Q: The target is ferredoxin: MANQQFEECIDACAACAVACSYCATECLKESNPENLVKCIQLDLECAAICRSAAEVMSLGSRFSAHFCRICADACHACAQECERHAEMGMEHCRLCAEACRQCARVCEQMATSV
The starting antibody Fv, numbered sequentially along each chain, is: VH: QVQLQESGPGLVKPSETLSLTCTVSGFSLSKYNLHWVRQAPGKGLEWLGVIYLNGKTKYNTPFTSRLTISVDTSKNQFSLKLSSVTAADTAVYYCAREFFLVIAHWGQGTLVTVSS VL: EIVLTQSPDFQSVTPKEKVTITCRASQSVQTYLHWYQQKPDQSPKLLIKHANELASGIPSRFSGSGSGTDFTLTINSLEAEDAATYYCQQDLPTPFTFGQGTKLEIK

Predicted complex (target, then binder):
């Protein structure tokens, strides 16, 4: 790719968007999905933001750094909520939270290496 | 239940290699980042290094030439080797595991004394 | 390398009082700042992750705040069992680093 500045963030955001979409769907299959409404909402928000961020960064946009930061913030919020449910044994929440924490870290580490 | 336990000799002579093993249970070594941290008597905590789930390592700067961290998944163990030790390497050594990318689960620690 | 400086090094405290410990980073660690409690002859125990997120099983009298370079650990009503040494730790870049520690003792 001619522009490699955000390649690691692009990959992490794409992976996070997929993980969050999967988690939202699996949450709906739980026996008491009403207890997961906040988790599902944050999953859907994070997936949308991360998908958009991956596309914007792939375009080499002047807004790439702003989307990277917005994505990190959304990922932290989603991870924090999903971690509460993962501690109760929900594997799809654990996987989502890990993907979100990794995505946020990748985006935030890039800021310190410049 | 996640458990980590350090083992190895408590006494090592100067210039020799310090070798420790961390035996784990309750999780798969291949799915988590694993750390070694030490604490000299009466002093603070010092991060030594990490082995990532993909097998890559990163070591604290003073230890890059002396430290090796490795994993043996068939034995549920990961290990630390620190070569050319001196009295300054006397410390309690902890193995630890990440949880959601933060060091969260610690072994009990083992004291290693470097003395003639 | 990021140096973390804690203040105070030592504090003698009365039960039920509010205790504040600070940690200053030599450069921004954003929110990648965690707090550990270590009682004598014990392993460190995670208290606060990501500056302000209470770890599982930790009493609500503990709280954390801050971002960037300046961070605070607060114990709102000190209990006798809180006598320990407290460490901040950053993990944004390697090498990961700890503060020098703050020892709390009971008067």
């Amino acid at each position: 790719m001619a522009n490699q500045q955000f390649e690691e963030c692009i990959d992490a955001c794409a992976a996070c968007a997929v993980a969050c979409s999967y988690c939202a769907t699996e949450c709906l299959k739980e026996s008491n999905p009403e207890n997961l409404v906040k988790c599902i909402q944050l999953d859907l928000e994070c997936a949308a933001i991360c998908r958009s961020a991956a596309e914007v960064m792939s375009l080499g946009s002047r807004f790439s750094a702003h989307f990277c930061r917005i994505c990190a913030d959304a990922c932290h919020a989603c991870a924090q909520e999903c971690e509460r449910h993962a501690e109760m044994g929900m594997e799809h929440c654990r996987l989502c939270a890990e993907a979100c924490r990794q995505c946020a870290r990748v985006c935030e580490q890039m800021a310190t290496s410049v | 239940q996640v458990q980590l336990q350090e083992s190895g000799p408590g006494l090592v002579k100067p210039s020799e290699t310090l070798s420790l093993t961390c035996t784990v249970s309750g999780f798969s070594l291949s799915k988590y980042n694993l750390h070694w941290v030490r604490q000299a008597p009466g002093k603070g905590l010092e991060w030594l290094g990490v082995i990532y789930l993909n097998g890559k390592t990163k070591y604290n700067t003073p230890f890059t030439s002396r430290l090796t961290i490795s994993v043996d998944t068939s034995k549920n163990q990961f290990s630390l080797k620190l070569s050319s030790v001196t009295a300054a390497d006397t410390a309690v050594y902890y193995c630890a595991r990440e949880f959601f990318l933060v060091i969260a689960h610690w072994g009990q620690g083992t004291l290693v004394t470097v003395s003639s | 390398e990021i140096v973390l400086t804690q203040s105070p090094d030592f504090q003698s405290v009365t039960p039920k009082e509010k205790v504040t410990i600070t940690c200053r980073a030599s450069q921004s660690v954003q929110t990648y700042l965690h707090w550990y409690q270590q009682k004598p002859d014990q392993s460190p125990k995670l208290l606060i992750k990501h500056a302000n997120e209470l770890a599982s099983g930790i009493p609500s009298r503990f709280s954390g705040s801050g971002s960037g370079t300046d961070f605070t650990l607060t114990i709102n009503s000190l209990e006798a069992e809180d006598a320990a040494t407290y460490y901040c730790q950053q993990d944004l870049p390697t090498p990961f680093t700890f503060g020098q520690g703050t020892k709390l003792e009971i008067k």

A: Every structure and binding effect described here is a computational prediction, not a measurement.

Q: How does E to D at light position 53 affect the starting design?

A: It probably underperforms, so the start remains the working design. Light E53, in CDR-L2, rests against target Q80 and forms a salt bridge with target R101. Aspartate keeps the charge but may lack the reach, though the variant cannot be placed reliably.

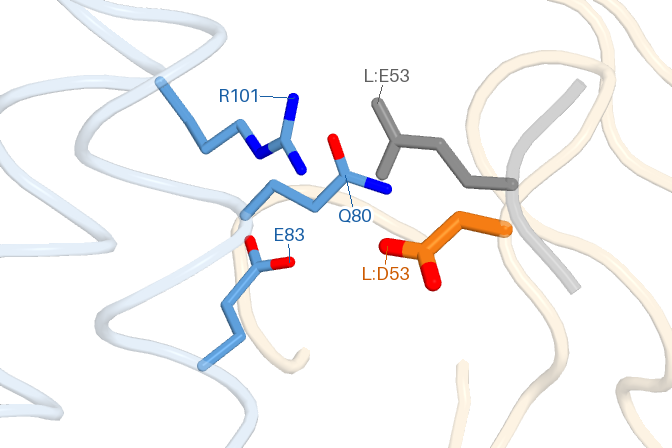
E to D at light position 53 near target Q80, E83 and R101, with the old side chain gray, the new one orange and target residues blue. The close-ups each come from a single predicted structure, whose polar contacts are dashed; the description keeps to bonds found in a majority of the models.

Q: Are D to K at light position 91 and L to N at light position 92 beneficial together?

A: No, they are predicted to be detrimental. In CDR-L3, light D91 pairs with target R105, while light L92 lies against target E108 and Q109. The new arrangement is uncertain. Lysine could repel the arginine, but neither replacement is isolated.

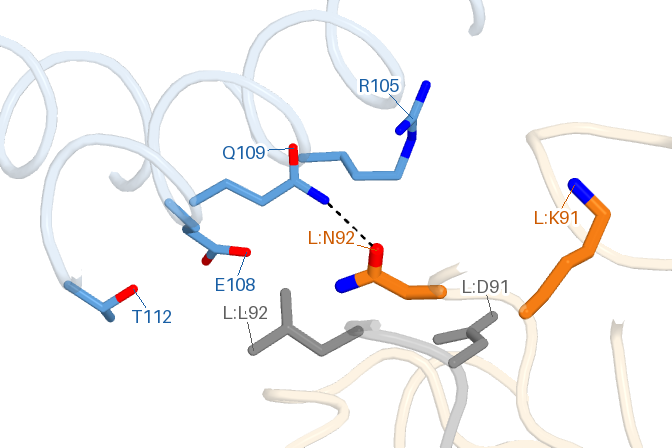
D to K at light position 91 and L to N at 92, with target R105, E108, Q109 and T112.

Q: Which binds more tightly, the working design or a variant with E to H at light position 53?

A: The working design, by prediction. Histidine has no negative charge to offer target R101, a plausible cause, although there is no dependable structure to confirm it.

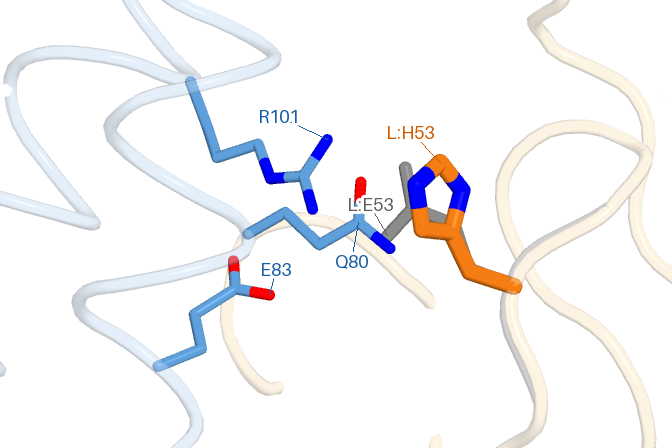
E to H at light position 53, overlaid on the earlier pose, with target Q80, E83 and R101.

Q: Do L to P at heavy position 101 and Q to R at light position 30 reduce binding?

A: Yes, predicted binding falls. Heavy L101, in CDR-H3, sits against target R101 and Q102, and light Q30, in CDR-L1, hydrogen-bonds to the backbone of target E108. Proline might distort its loop, but the variant's placement is unclear and either replacement could be responsible.

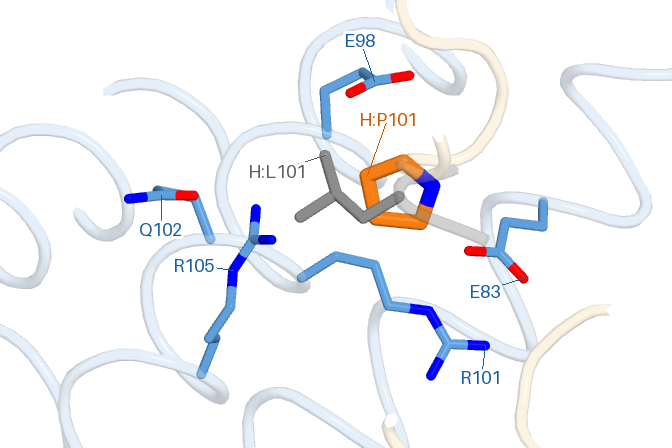
L to P at heavy position 101, with target R101, Q102 and R105.

Q: Does F to I at heavy position 99 improve binding?

A: Yes, predicted binding improves, and this becomes the working design. The CDR-H3 phenylalanine only grazes target E87, and isoleucine only brushes target R94 and E98. Elsewhere, heavy Y32 gains packing and a hydrogen bond with target R94, and heavy F100 reaches target A86, while light Q30 stops packing against target E108. The benefit may be indirect, with the smaller side chain letting its neighbours settle.

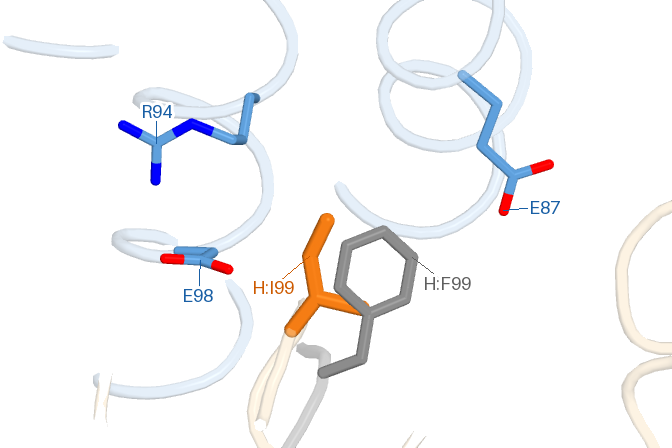
F to I at heavy position 99, with target E87, R94 and E98.

Q: How do F to T at heavy position 100 and P to R at light position 93 affect the design?

A: The pair probably outperforms the working design, and both carry forward. Heavy T100 gives up the ring's contacts with target A86 and R94 and a backbone hydrogen bond to target E98. It still packs against target E83, A97 and E98, and hydrogen-bonds to E83, so a small hydroxyl group may suit this acidic patch. Where proline has no lasting contact, light R93 hydrogen-bonds to target T112 and the backbone of target Q109. This step cannot divide the credit.

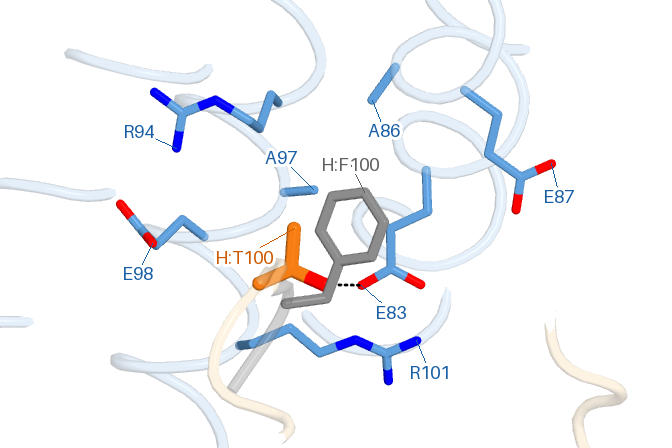
F to T at heavy position 100, with target E83, A86, R94, A97 and E98.

Q: Can H to W at light position 50 with R to S at light position 93 be regarded as beneficial?

A: No, the computed effect is strongly detrimental. Tryptophan in CDR-L2 lies against target R101, as histidine does, but serine loses the arginine's bonds to target Q109 and T112. Heavy L101 also loses packing against target E98 and R105. Gains elsewhere, including light S56 bonding to target E87, apparently do not compensate.

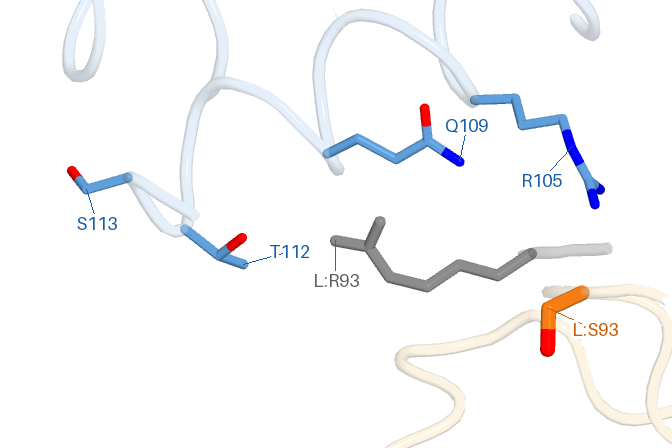
R to S at light position 93, with target R105, Q109, T112 and S113.

Q: Compare D to S at light position 91 with the working design: which binds more tightly?

A: The working design, by a wide predicted margin. Serine cannot make aspartate's salt bridge with target R105. No trustworthy pose emerges, but this lone replacement suggests that the charge pair matters greatly.

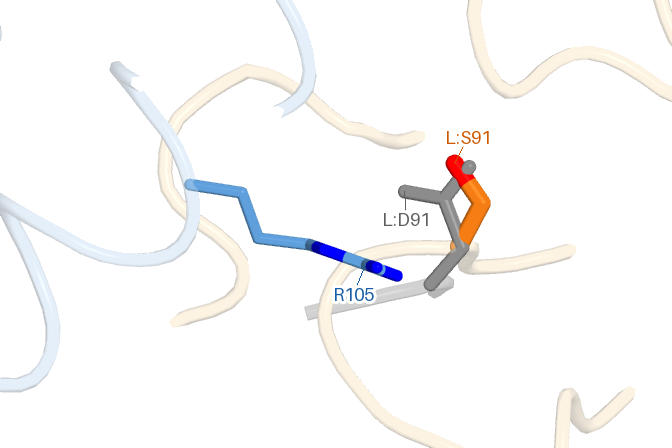
D to S at light position 91, with target R105.

Q: Do E to R at light position 53 and S to I at light position 56 reduce binding?

A: Yes, predicted binding drops sharply. Light S56 only skims target E87, whereas arginine at light position 53 would put a positive charge beside target R101. That reversal is the likelier cause, though the replacements are not separated and the new geometry is unresolved.

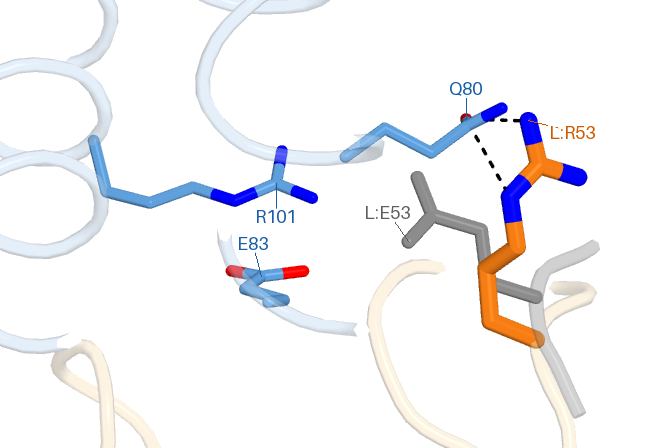
E to R at light position 53, with target Q80, E83 and R101.

Q: Do D to Y at light position 91 and L to S at light position 92 improve binding?

A: No, modelled binding worsens. Their backbone hydrogen bonds to target R105 and Q109 survive. However, tyrosine offers R105 packing in place of a salt bridge, and serine loses leucine's packing against Q109. Either loss could matter.

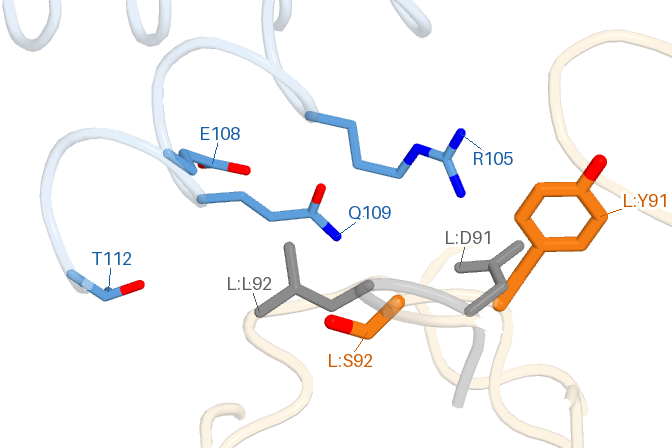
D to Y at light position 91 and L to S at 92, with target R105, E108, Q109 and T112.

Q: How does Y to H at light position 32 compare with the working design?

A: It probably outperforms it, and is kept. The CDR-L1 tyrosine contacts target H76, A104, R105 and E108. Histidine retains only packing against R105 and a hydrogen bond to E108, while light H50 gains a hydrogen bond to target R101. The smaller ring may fit more comfortably, but the contacts do not clearly explain the gain.

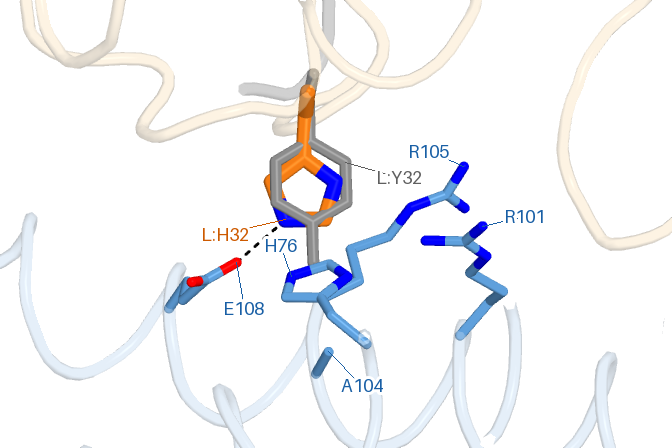
Y to H at light position 32, with target H76, R101, A104, R105 and E108.

Q: Are Y to S at heavy position 32 and E to D at light position 53 beneficial?

A: No, they are predicted to be very detrimental. In CDR-H1, serine loses tyrosine's packing against target R94. Light D53 loses the salt bridge to target R101 while staying near the like charge of target E83. Both may contribute.

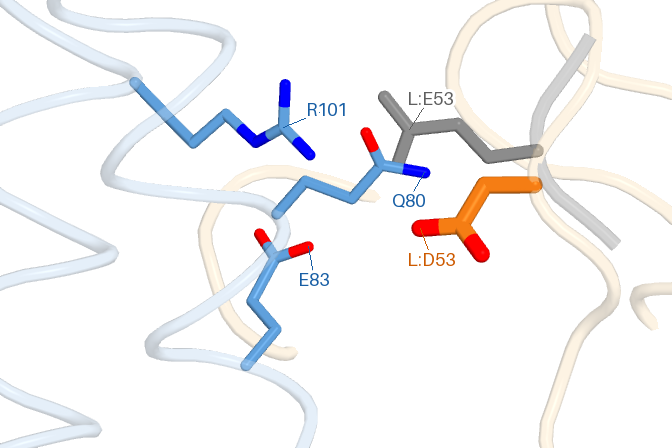
E to D at light position 53, with target Q80, E83 and R101.

Q: Which binds more tightly, the variant with L to E at heavy position 101 or the working design?

A: The working design is expected to bind far more tightly. Glutamate keeps leucine's contacts with target R101, Q102 and R105 and even adds a salt bridge to R105, so the contacts do not explain the result. Stripping water from the charged group may cost more than the bridge repays.

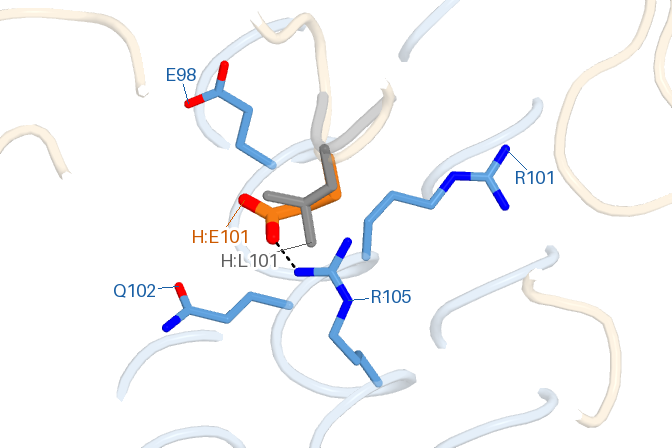
L to E at heavy position 101, with target E98, R101, Q102 and R105.

Q: Does R to S at light position 93 reduce binding on its own?

A: Yes, computed binding weakens. Serine seems too short to keep the hydrogen bonds to target Q109 and T112, and heavy K31 also loses its salt bridge with target E91. The larger drop alongside light W50 suggests that tryptophan does harm too, although the working design differs between these steps.

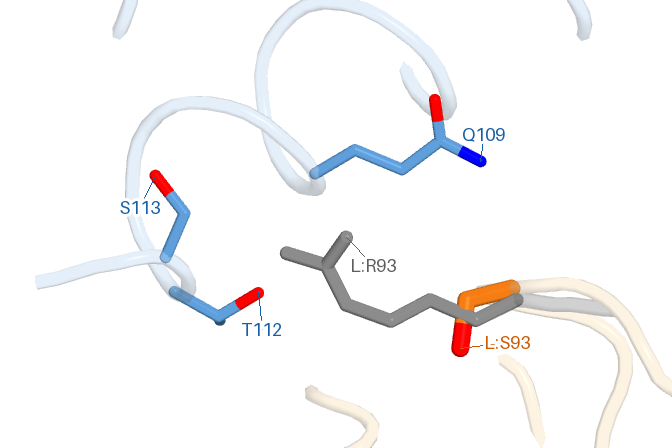
R to S at light position 93, with target Q109, T112 and S113.

Q: Do E to D at light position 53 and F to S at light position 96 improve binding?

A: No, predicted binding is worse. Aspartate again misses target R101, and serine in CDR-L3 loses phenylalanine's faint contact with target R105. The missing salt bridge fits the earlier steps, though serine may share responsibility.

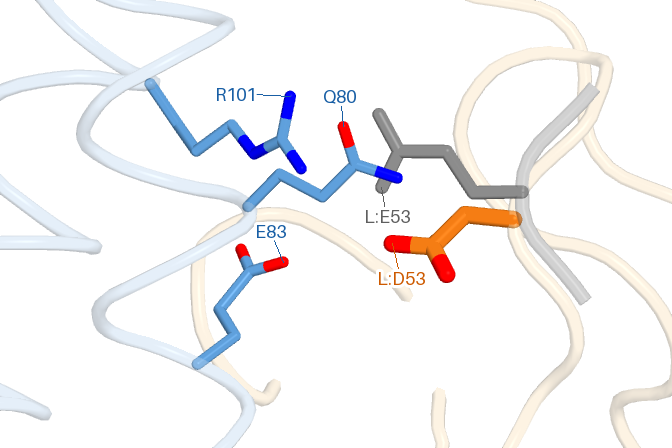
E to D at light position 53, with target Q80, E83 and R101.

Q: Which design ranks highest overall?

A: The one carrying heavy I99 and T100 with light H32 and R93. Its interface is confidently modelled, and it is predicted to bind far better than the start: VH: QVQLQESGPGLVKPSETLSLTCTVSGFSLSKYNLHWVRQAPGKGLEWLGVIYLNGKTKYNTPFTSRLTISVDTSKNQFSLKLSSVTAADTAVYYCAREITLVIAHWGQGTLVTVSS VL: EIVLTQSPDFQSVTPKEKVTITCRASQSVQTHLHWYQQKPDQSPKLLIKHANELASGIPSRFSGSGSGTDFTLTINSLEAEDAATYYCQQDLRTPFTFGQGTKLEIK

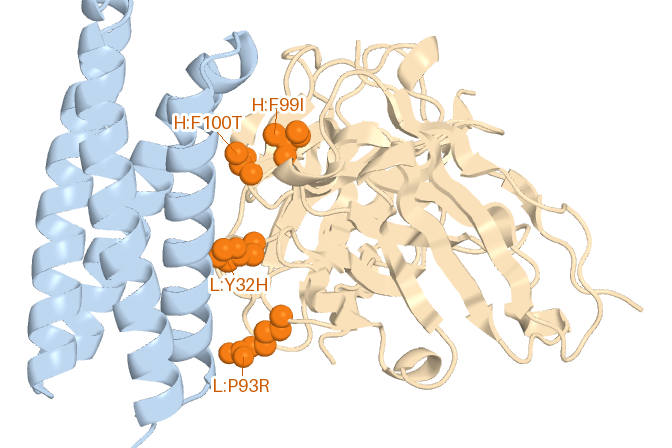
The final complex, with the target pale blue, the binder pale orange and side chains that differ from the start as orange spheres.

Q: What does this target want from a binder?

A: On this helical surface, the predictions favor acids paired with two target arginines: glutamate at light position 53 for R101, and aspartate at light position 91 for R105. Around those arginines they favor leucine at heavy position 101 and histidines at light positions 32 and 50. Arginine at light position 93 reaches target Q109 and T112, and isoleucine beats phenylalanine at heavy position 99. Heavy T100 beside target E83, heavy Y32 against target R94 and light L92 against target Q109 also appear suitable, though, like light H50, they are judged only through paired replacements.

The predictions argue against shortening light E53 or R93, neutralizing or reversing either acid, or putting glutamate at heavy position 101, even though it offers another salt bridge.